We start with a 69-residue minibinder whose three helices sit against a NUMOD4 domain-containing protein from Enterococcus. None of these binders has been made or tested, so every structure and binding effect is a prediction.

Here is the target: DKMMQKEIWRPIKGYEGLYEISNLGKIKSNFRQGSTTDFLKISNNGNGYMMVRLCKNGKAKKYYLHRLLAQTFIDNPEDKPQVNHINENRSDNRLENLEWVTQKENNNHGNHNLNSAISKRSGKAKKIVQLDLDGNELGRFDFLIEAAKTVNGNSINISRAARNIRNRETAYGYKWRYE

And here is the starting design: DDDEEEDDPSIQELALLFAQQAIAELGPEPDPNQEVLDDIQLIIEDAGPEERRLFRRARRIVRRAIREQ

Backbone model:
């Protein structure tokens, strides 16, 4: 870019007169006088995505910052449904790192995006351990949904077996354990 | 936490798929239906932040299905 990127402010769609968002990812309440000291807190949802809470008519809703940015500043003439972080850093919401994608295009990042999402999602979650009936470990999963997919089964039954809920010890021919 | 927050589209899809599986277990009796909800709550308690959002959304879908029976 030939020039220093100037901060540009636009109303947030649906919140005109209430909130504005800048191309640098800041959000301000434009309640009456547009105080510059009233930038909204932007928080990490614990999985790398940055979120903001917007209030209208006494109701609060949380929004992904990357979607608000793309909706405001990035043309979407093909009406694509999803916004992707090009470098796969979910906290990096610079406009040049955001793009509108179809679900198919996002799935083409599939193995890479899945591996990255698994890594980012595994921080505090208890892993699910799949065991044979003799108690030998067969695999570990960061997500209950992934374990269920492996056995073409229902996540709730795997959780029940892992927790011994109502004396269930197995599901889908395996023993299960939370780590 | 605010029930109207915008979720990642993959989270919305996964929540619906899980909820459909849990809805298949529902019946006319209230106590077995409550056990399904309680079991989902246990999943939520052990989940990480993003998967927790998935299962919270799923639990809301299941509870609505129970109410609409």
């Amino acid at each position: 870019d030939k020039m220093m990127q100037k901060e540009i402010w636009r109303p947030i769609k649906g919140y005109e007169g209430l909130y504005e968002i800048s191309n640098l990812g800041k959000i301000k309440s434009n309640f009456r006088q547009g105080s510059t000291t009233d930038f909204l807190k932007i928080s990490n949802n614990g999985n790398g995505y940055m979120m903001v809470r917007l209030c209208k008519n006494g109701k609060a809703k949380k929004y992904y910052l990357h979607r608000l940015l793309a909706q405001t500043f990035i043309d979407n003439p093909e009406d694509k449904p999803q916004v992707n972080h090009i470098n796969e850093n979910r906290s990096d919401n610079r406009l040049e790192n955001l793009e509108w994608v179809t679900q198919k295009e996002n799935n083409n990042h599939g193995n890479h995006n899945l591996n990255s999402a698994i890594s980012k999602r595994s921080g505090k979650a208890k892993k699910i351990v799949q065991l044979d009936l003799d108690g030998n470990e067969l695999g570990r999963f960061d997500f209950l949904i992934e374990a269920a997919k492996t056995v073409n089964g229902n996540s709730i039954n795997i959780s029940r077996a892992a927790r011994n809920i109502r004396n269930r010890e197995t599901a889908y021919g395996y023993k299960w354990r939370y780590e | 936490d605010d029930d109207e927050e915008e979720d990642d589209p993959s989270i919305q899809e996964l929540a619906l798929l899980f909820a459909q599986q849990a809805i298949a277990e529902l019946g006319p009796e209230p106590d077995p239906n409550q056990e399904v909800l309680d079991d989902i709550q246990l999943i939520i308690e052990d989940a990480g932040p993003e998967e927790r959002r998935l299962f919270r959304r799923a639990r809301r879908i299941v509870r609505r299905a129970i109410r609409e029976q």

The binder's Leu14, Phe18, Ile43, Leu54 and Phe55 cover a largely hydrophobic patch around the target's Leu144, Ile145 and Ile156. Nearby, the binder's Glu25, Glu35, Asp39 and Asp46 form salt bridges with a basic surface made of the target's Lys126, Arg160, Arg163 and Arg166. Every swap is in the binder, and each mutant is built on and compared with the best so far, which we call the working design.

With asparagine in place of Gln21 and glutamine in place of Leu42, the binder is predicted to underperform the starting design. Gln21, in helix 1, ordinarily rests on the target's Asn154, and Leu42, in helix 2, on its Arg163 and Ile165. The mutant cannot be placed reliably, and we can't tell which swap is responsible.

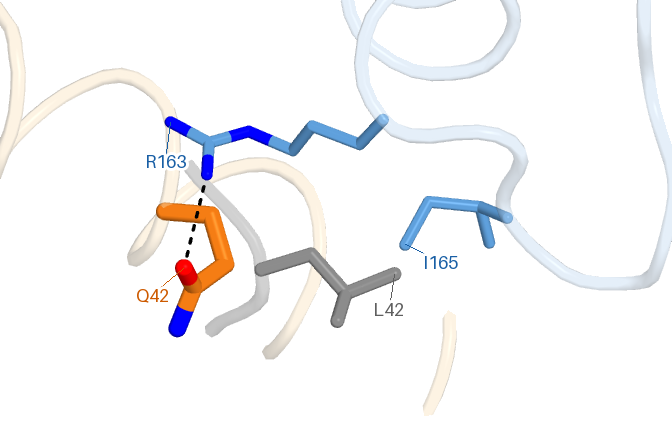
Glutamine in place of Leu42, with the old side chain gray, the new one orange, and the target's Arg163 and Ile165 blue. The close-ups each come from a single predicted structure, whose polar contacts are dashed; the text goes by what most predictions agree on, which may be fewer bonds.

Aspartate in place of Glu4, with tyrosine in place of Leu54, makes the binder superior in predicted binding. Loop position 4 makes no lasting contact either way, while Tyr54, in helix 3, still leans on the target's Ile145. The binder shifts: Gln21 and the Leu26 backbone gain hydrogen bonds to the target's Asn154 and Lys62, respectively, and Glu29 meets the target's Arg67, though Leu42 loses its backbone hydrogen bond to the target's Arg163. We can't credit either swap alone, and both enter the working design.

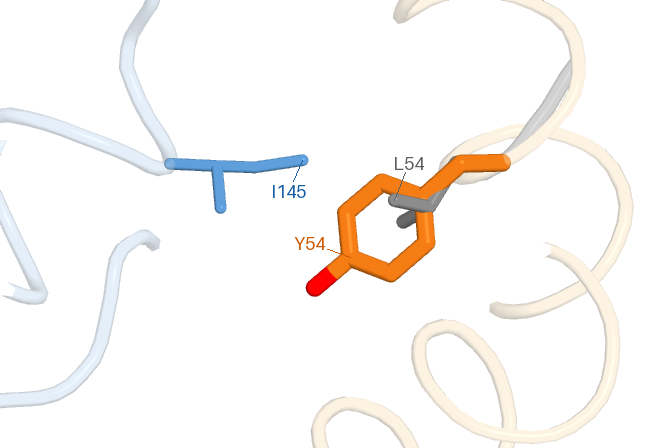
Tyrosine in place of Leu54 beside the target's Ile145, with the old binder overlaid on the new pose.

Compared with that design, the mutant carrying tryptophan in place of Ile43 and valine in place of Tyr54 shows a large loss of predicted affinity. No dependable pose emerges. Ile43, in helix 2, nestles among the target's Leu144, Ile156 and Ser159, where tryptophan may be too bulky, though valine may also cover the target's Ile145 poorly.

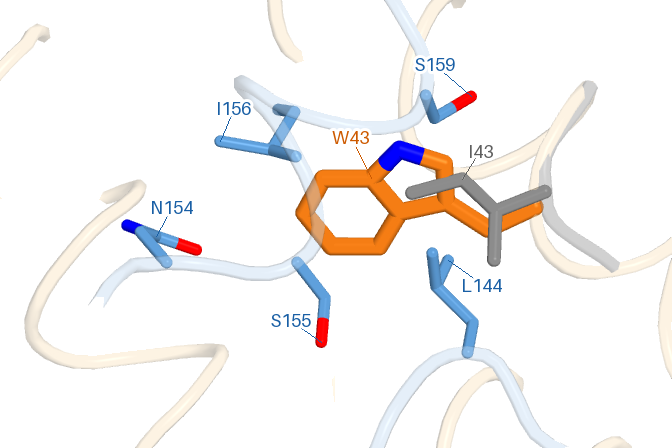
Tryptophan in place of Ile43, overlaid on the earlier pose near the target's Leu144, Ile156 and Ser159.

With phenylalanine in place of Leu42, the modelled hold on the target is much looser. Leucine lies against the target's Arg163, whereas the ring meets its Ile165, with the binder in a different pose. Perhaps an aromatic group doesn't fit where leucine does.

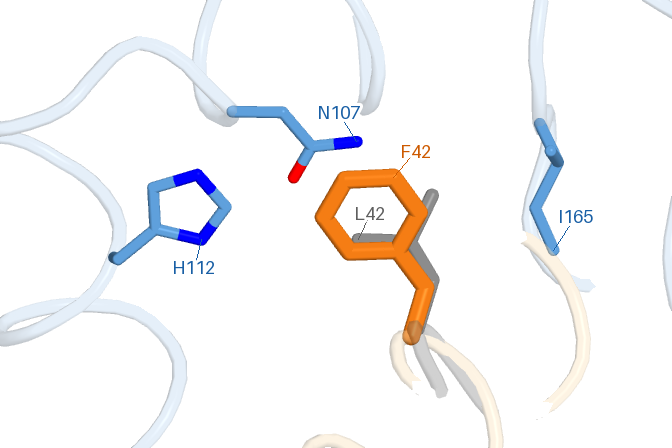
Phenylalanine in place of Leu42 with the target's Asn107, His112 and Ile165, the old binder overlaid on the new pose.

Phenylalanine in place of Pro28, together with threonine in place of Asp46, is very harmful to predicted binding. In the working design, the loop residue Pro28 touches the target's Lys62 and Tyr63. Asp46, in helix 2, forms salt bridges with the target's Lys126 and Arg163, bonds backbone to backbone with that lysine, and touches the target's Tyr178. The mutant has no clear placement, and either swap could be why.

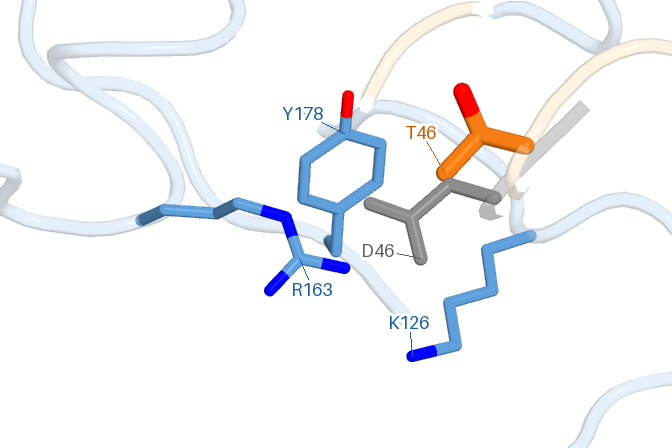
Threonine in place of Asp46, overlaid on the earlier pose near the target's Lys126, Arg163 and Tyr178.

With aspartate in place of Val36, the binder is expected to underperform the working design. This helix 2 valine only grazes the target's Ile156 and Arg160. Aspartate forms a salt bridge with that arginine, but the binder sits differently, so the new pairing may come at the expense of the wider fit.

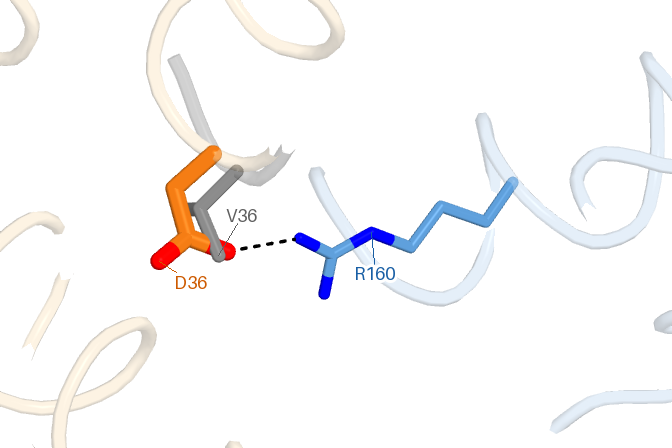
Aspartate in place of Val36 beside the target's Arg160, with the old binder overlaid on the new pose.

Lysine in place of Phe18 and alanine in place of Pro28 make the binder far inferior in computed binding, with an uncertain pose. Phe18, in helix 1, covers the target's Ser155 and Ile156, and burying a charge there is probably costly. Losing proline may also loosen the binder's loop.

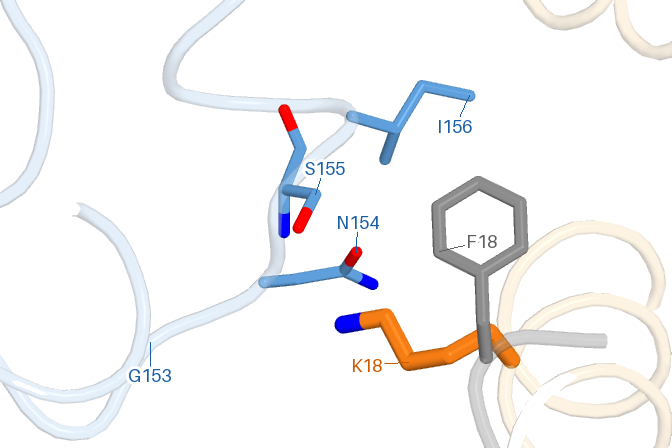
Lysine in place of Phe18, overlaid on the earlier pose near the target's Ser155 and Ile156.

The mutant carrying aspartate in place of Leu42 and arginine in place of Ile43 shows a steep drop in predicted affinity, and no convincing pose. Leu42 normally rests on the target's Arg163, and Ile43 on its hydrophobic patch. Charged groups are costly to take out of water, which may explain the drop.

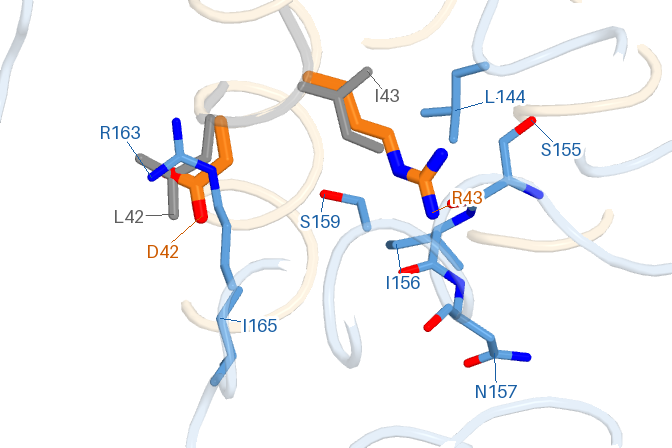
Aspartate in place of Leu42 and arginine in place of Ile43, overlaid on the earlier pose near the target's Leu144, Ile156 and Arg163.

With leucine in place of both Asp39 and Asp46, the modelled grip is far looser than the working design's. Asp39, in helix 2, pairs with the target's Arg160 and Arg166. In the mutant's different pose, Leu39 lies on the target's Asn111, Leu114 and Ile118, and Leu46 merely touches its Arg163. The lost charges plausibly help to position this helix.

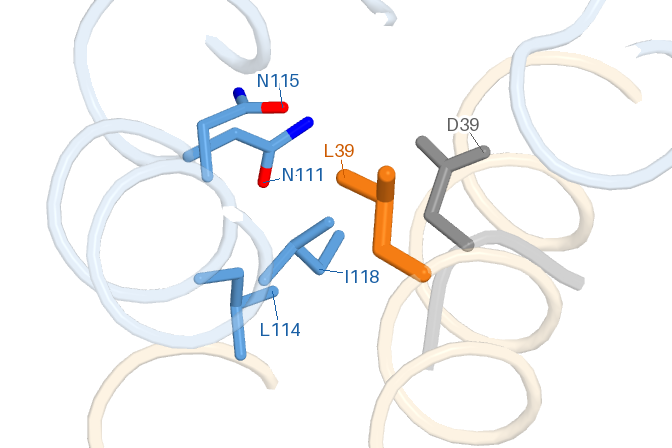
Leucine in place of Asp39 with the target's Asn111, Leu114 and Ile118, the old binder overlaid on the new pose.

Proline in place of Ile40, with valine in place of Glu51, badly damages predicted binding and leaves the pose unresolved. Ile40 only brushes the target's Ile156, but proline could disrupt helix 2. Glu51, in helix 3, hydrogen-bonds to the backbone of the target's Leu144 and Ile145, which valine's side chain cannot do.

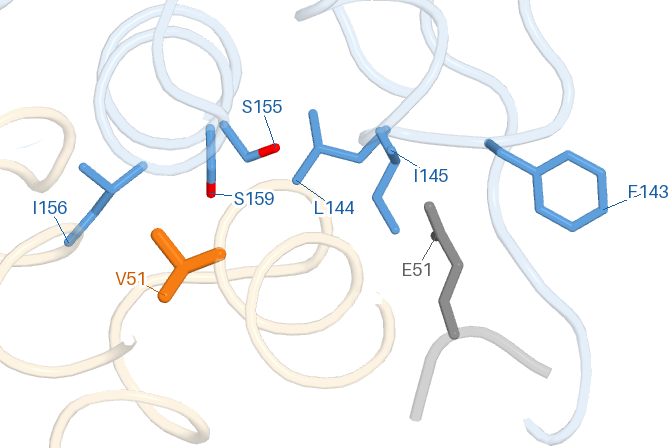
Valine in place of Glu51, overlaid on the earlier pose near the target's Phe143, Leu144 and Ile145.

With threonine in place of Asp46, now on its own, the binder is predicted to fall far short of the working design. Again it finds no reliable pose, so this swap does harm even with Pro28 intact. Threonine is neutral and cannot replace the salt bridges to the target's Lys126 and Arg163, which is the likely reason.

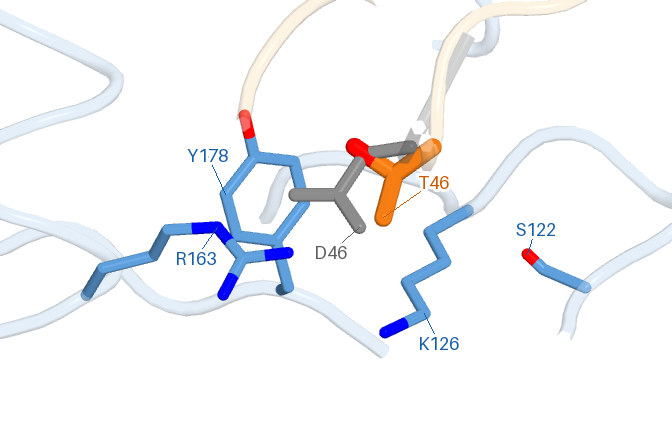
Threonine in place of Asp46, overlaid on the earlier pose near the target's Ser122, Lys126, Arg163 and Tyr178.

Glutamate in place of Asp39 and tryptophan in place of Asp46 make a far inferior binder in the predictions, with no settled placement. Position 39 keeps its charge on a longer arm, while position 46 trades its charge for a large ring. Both could upset pairing with the target's basic surface.

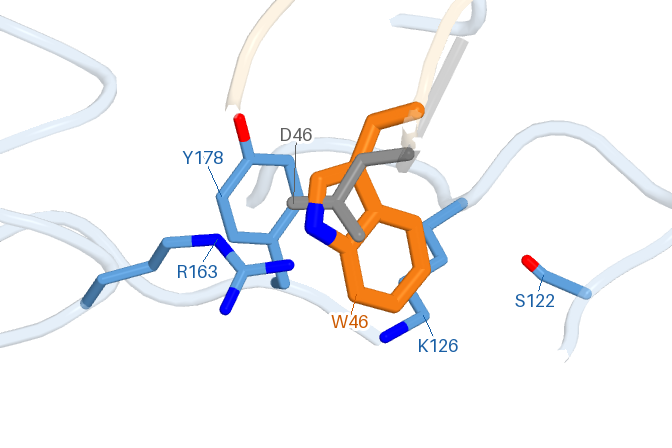
Tryptophan in place of Asp46, overlaid on the earlier pose near the target's Lys126, Arg163 and Tyr178.

The mutant with lysine in place of Glu29 and threonine in place of Arg52 shows a large loss of computed affinity, and its pose is unclear. The loop residue Glu29 forms a salt bridge with the target's Arg67, so lysine may bring repulsion. Arg52, in helix 3, has no persistent target contact, though threonine could weaken that helix.

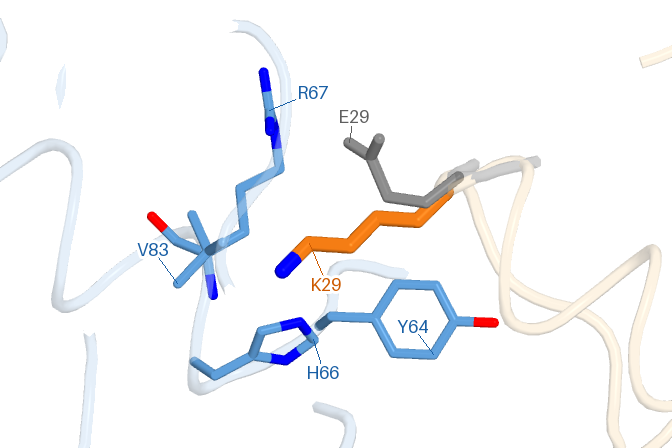
Lysine in place of Glu29, overlaid on the earlier pose near the target's Tyr64 and Arg67.

With histidine alone in place of Asp39, the predicted hold is much looser, and no trustworthy pose appears. Histidine is bulkier and mostly neutral, so it probably cannot stand in for an acid between the target's Arg160 and Arg166.

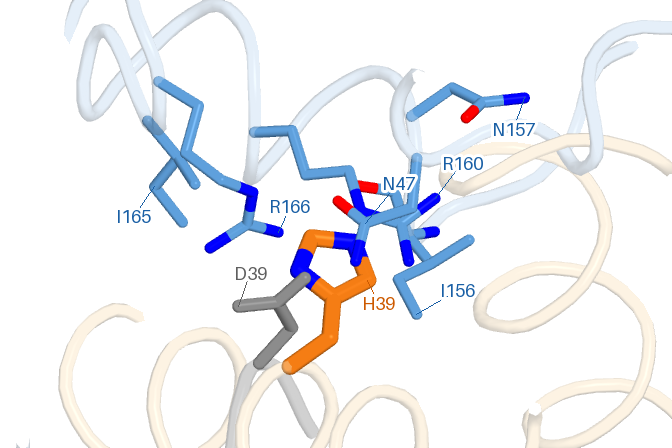
Histidine in place of Asp39, overlaid on the earlier pose near the target's Arg160 and Arg166.

Aspartate in place of Glu29, together with isoleucine in place of Tyr54, benefits predicted binding. Asp29 keeps the contact with the target's Tyr64 and the salt bridge to its Arg67, and Ile54 stays on the target's Ile145. Leu42 also regains its backbone hydrogen bond to the target's Arg163. Similar chemistry on smaller side chains may fit more neatly, though we can't separate the swaps. Both join the working design.

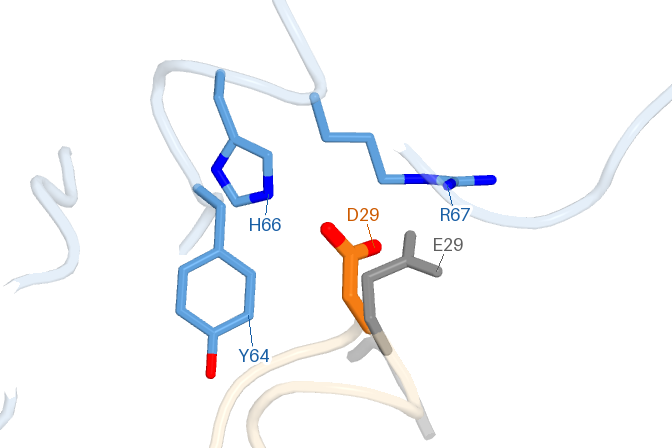
Aspartate in place of Glu29 beside the target's Tyr64, His66 and Arg67.

With isoleucine in place of Phe18, the binder is predicted to outperform this new working design. Where the ring touches the target's Ser155 and Ile156, isoleucine touches its Ile145 and Ile156, plausibly a closer hydrophobic match. The pose shifts, bringing the binder's Ile40 onto the target's Ile156, while Asp29, Asp31 and Pro32 stop packing against the target's Arg67, Gln82 and Tyr64, respectively. We carry this swap forward.

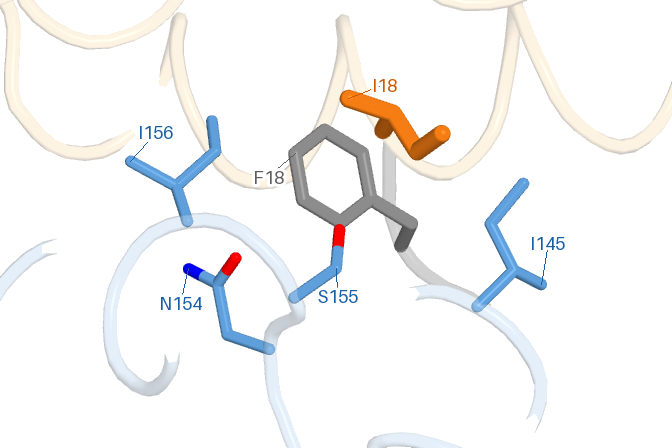
Isoleucine in place of Phe18 beside the target's Ile145, Ser155 and Ile156.

Leucine in place of Glu25 makes the binder inferior in modelled binding. This helix 1 glutamate pairs with the target's Arg160, whereas leucine settles on its Ile156 in a different pose. The hydrophobic contact apparently doesn't repay the lost salt bridge.

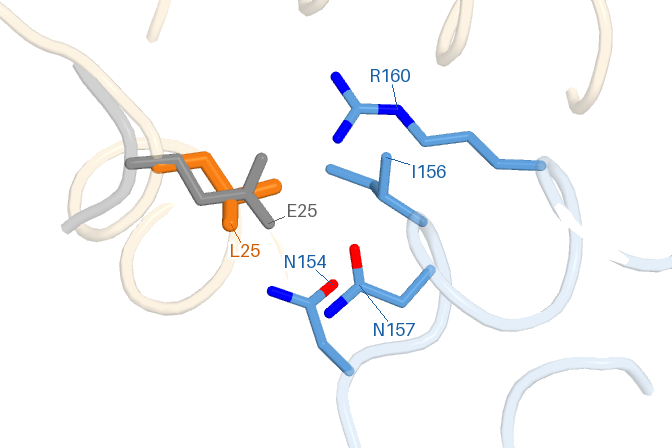
Leucine in place of Glu25 with the target's Ile156 and Arg160, the old binder overlaid on the new pose.

Compared with the working design, the mutant carrying only glutamate in place of Asp39 shows a loss of predicted affinity. Glutamate keeps the salt bridge to the target's Arg160 but not to its Arg166, and the binder's Glu35 loses Arg166 too as the pose shifts. The binder's Asp29, Asp31 and Pro32 gain contacts around the target's Tyr64 and Gln82, evidently without compensating. Length seems to matter here as well as charge.

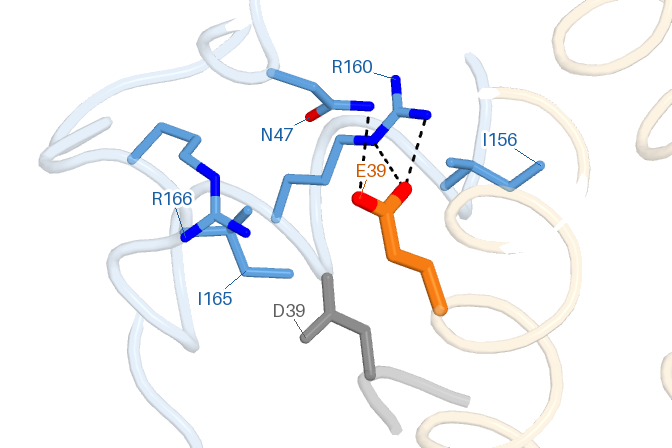
Glutamate in place of Asp39 beside the target's Arg160, Ile165 and Arg166.

So the best design overall carries aspartate in place of Glu4 and Glu29, and isoleucine in place of Phe18 and Leu54. It is predicted to bind far better than the start, with a confidently modelled interface.

Here is its sequence: DDDDEEDDPSIQELALLIAQQAIAELGPDPDPNQEVLDDIQLIIEDAGPEERRIFRRARRIVRRAIREQ

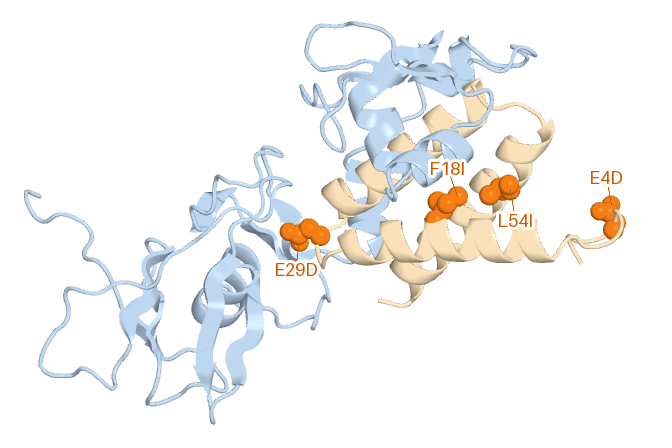
The whole final complex, with the target pale blue, the binder pale orange, and side chains that differ from the start as orange spheres.

What does this target want, then? Over its Leu144, Ile145 and Ile156, the predictions favor hydrophobic cover, with isoleucine at binder positions 18, 40, 43 and 54, alongside Leu14 and Phe55. Among these, only Ile18 has the support of a single swap. Leucine is preferred to phenylalanine at position 42, and Glu51 supplies hydrogen bonds to the target's backbone.

On the basic surface, the predictions favor binder acids: Glu25 for the target's Arg160, the short Asp39 for its Arg160 and Arg166, and Asp46 for its Lys126 and Arg163. They argue against removing those charges, lengthening Asp39 or adding an acid at position 36. More tentatively, since the swaps come in pairs, they favor keeping position 29 acidic and avoiding charge at 18, 42 and 43, bulk at 43, and proline within helix 2.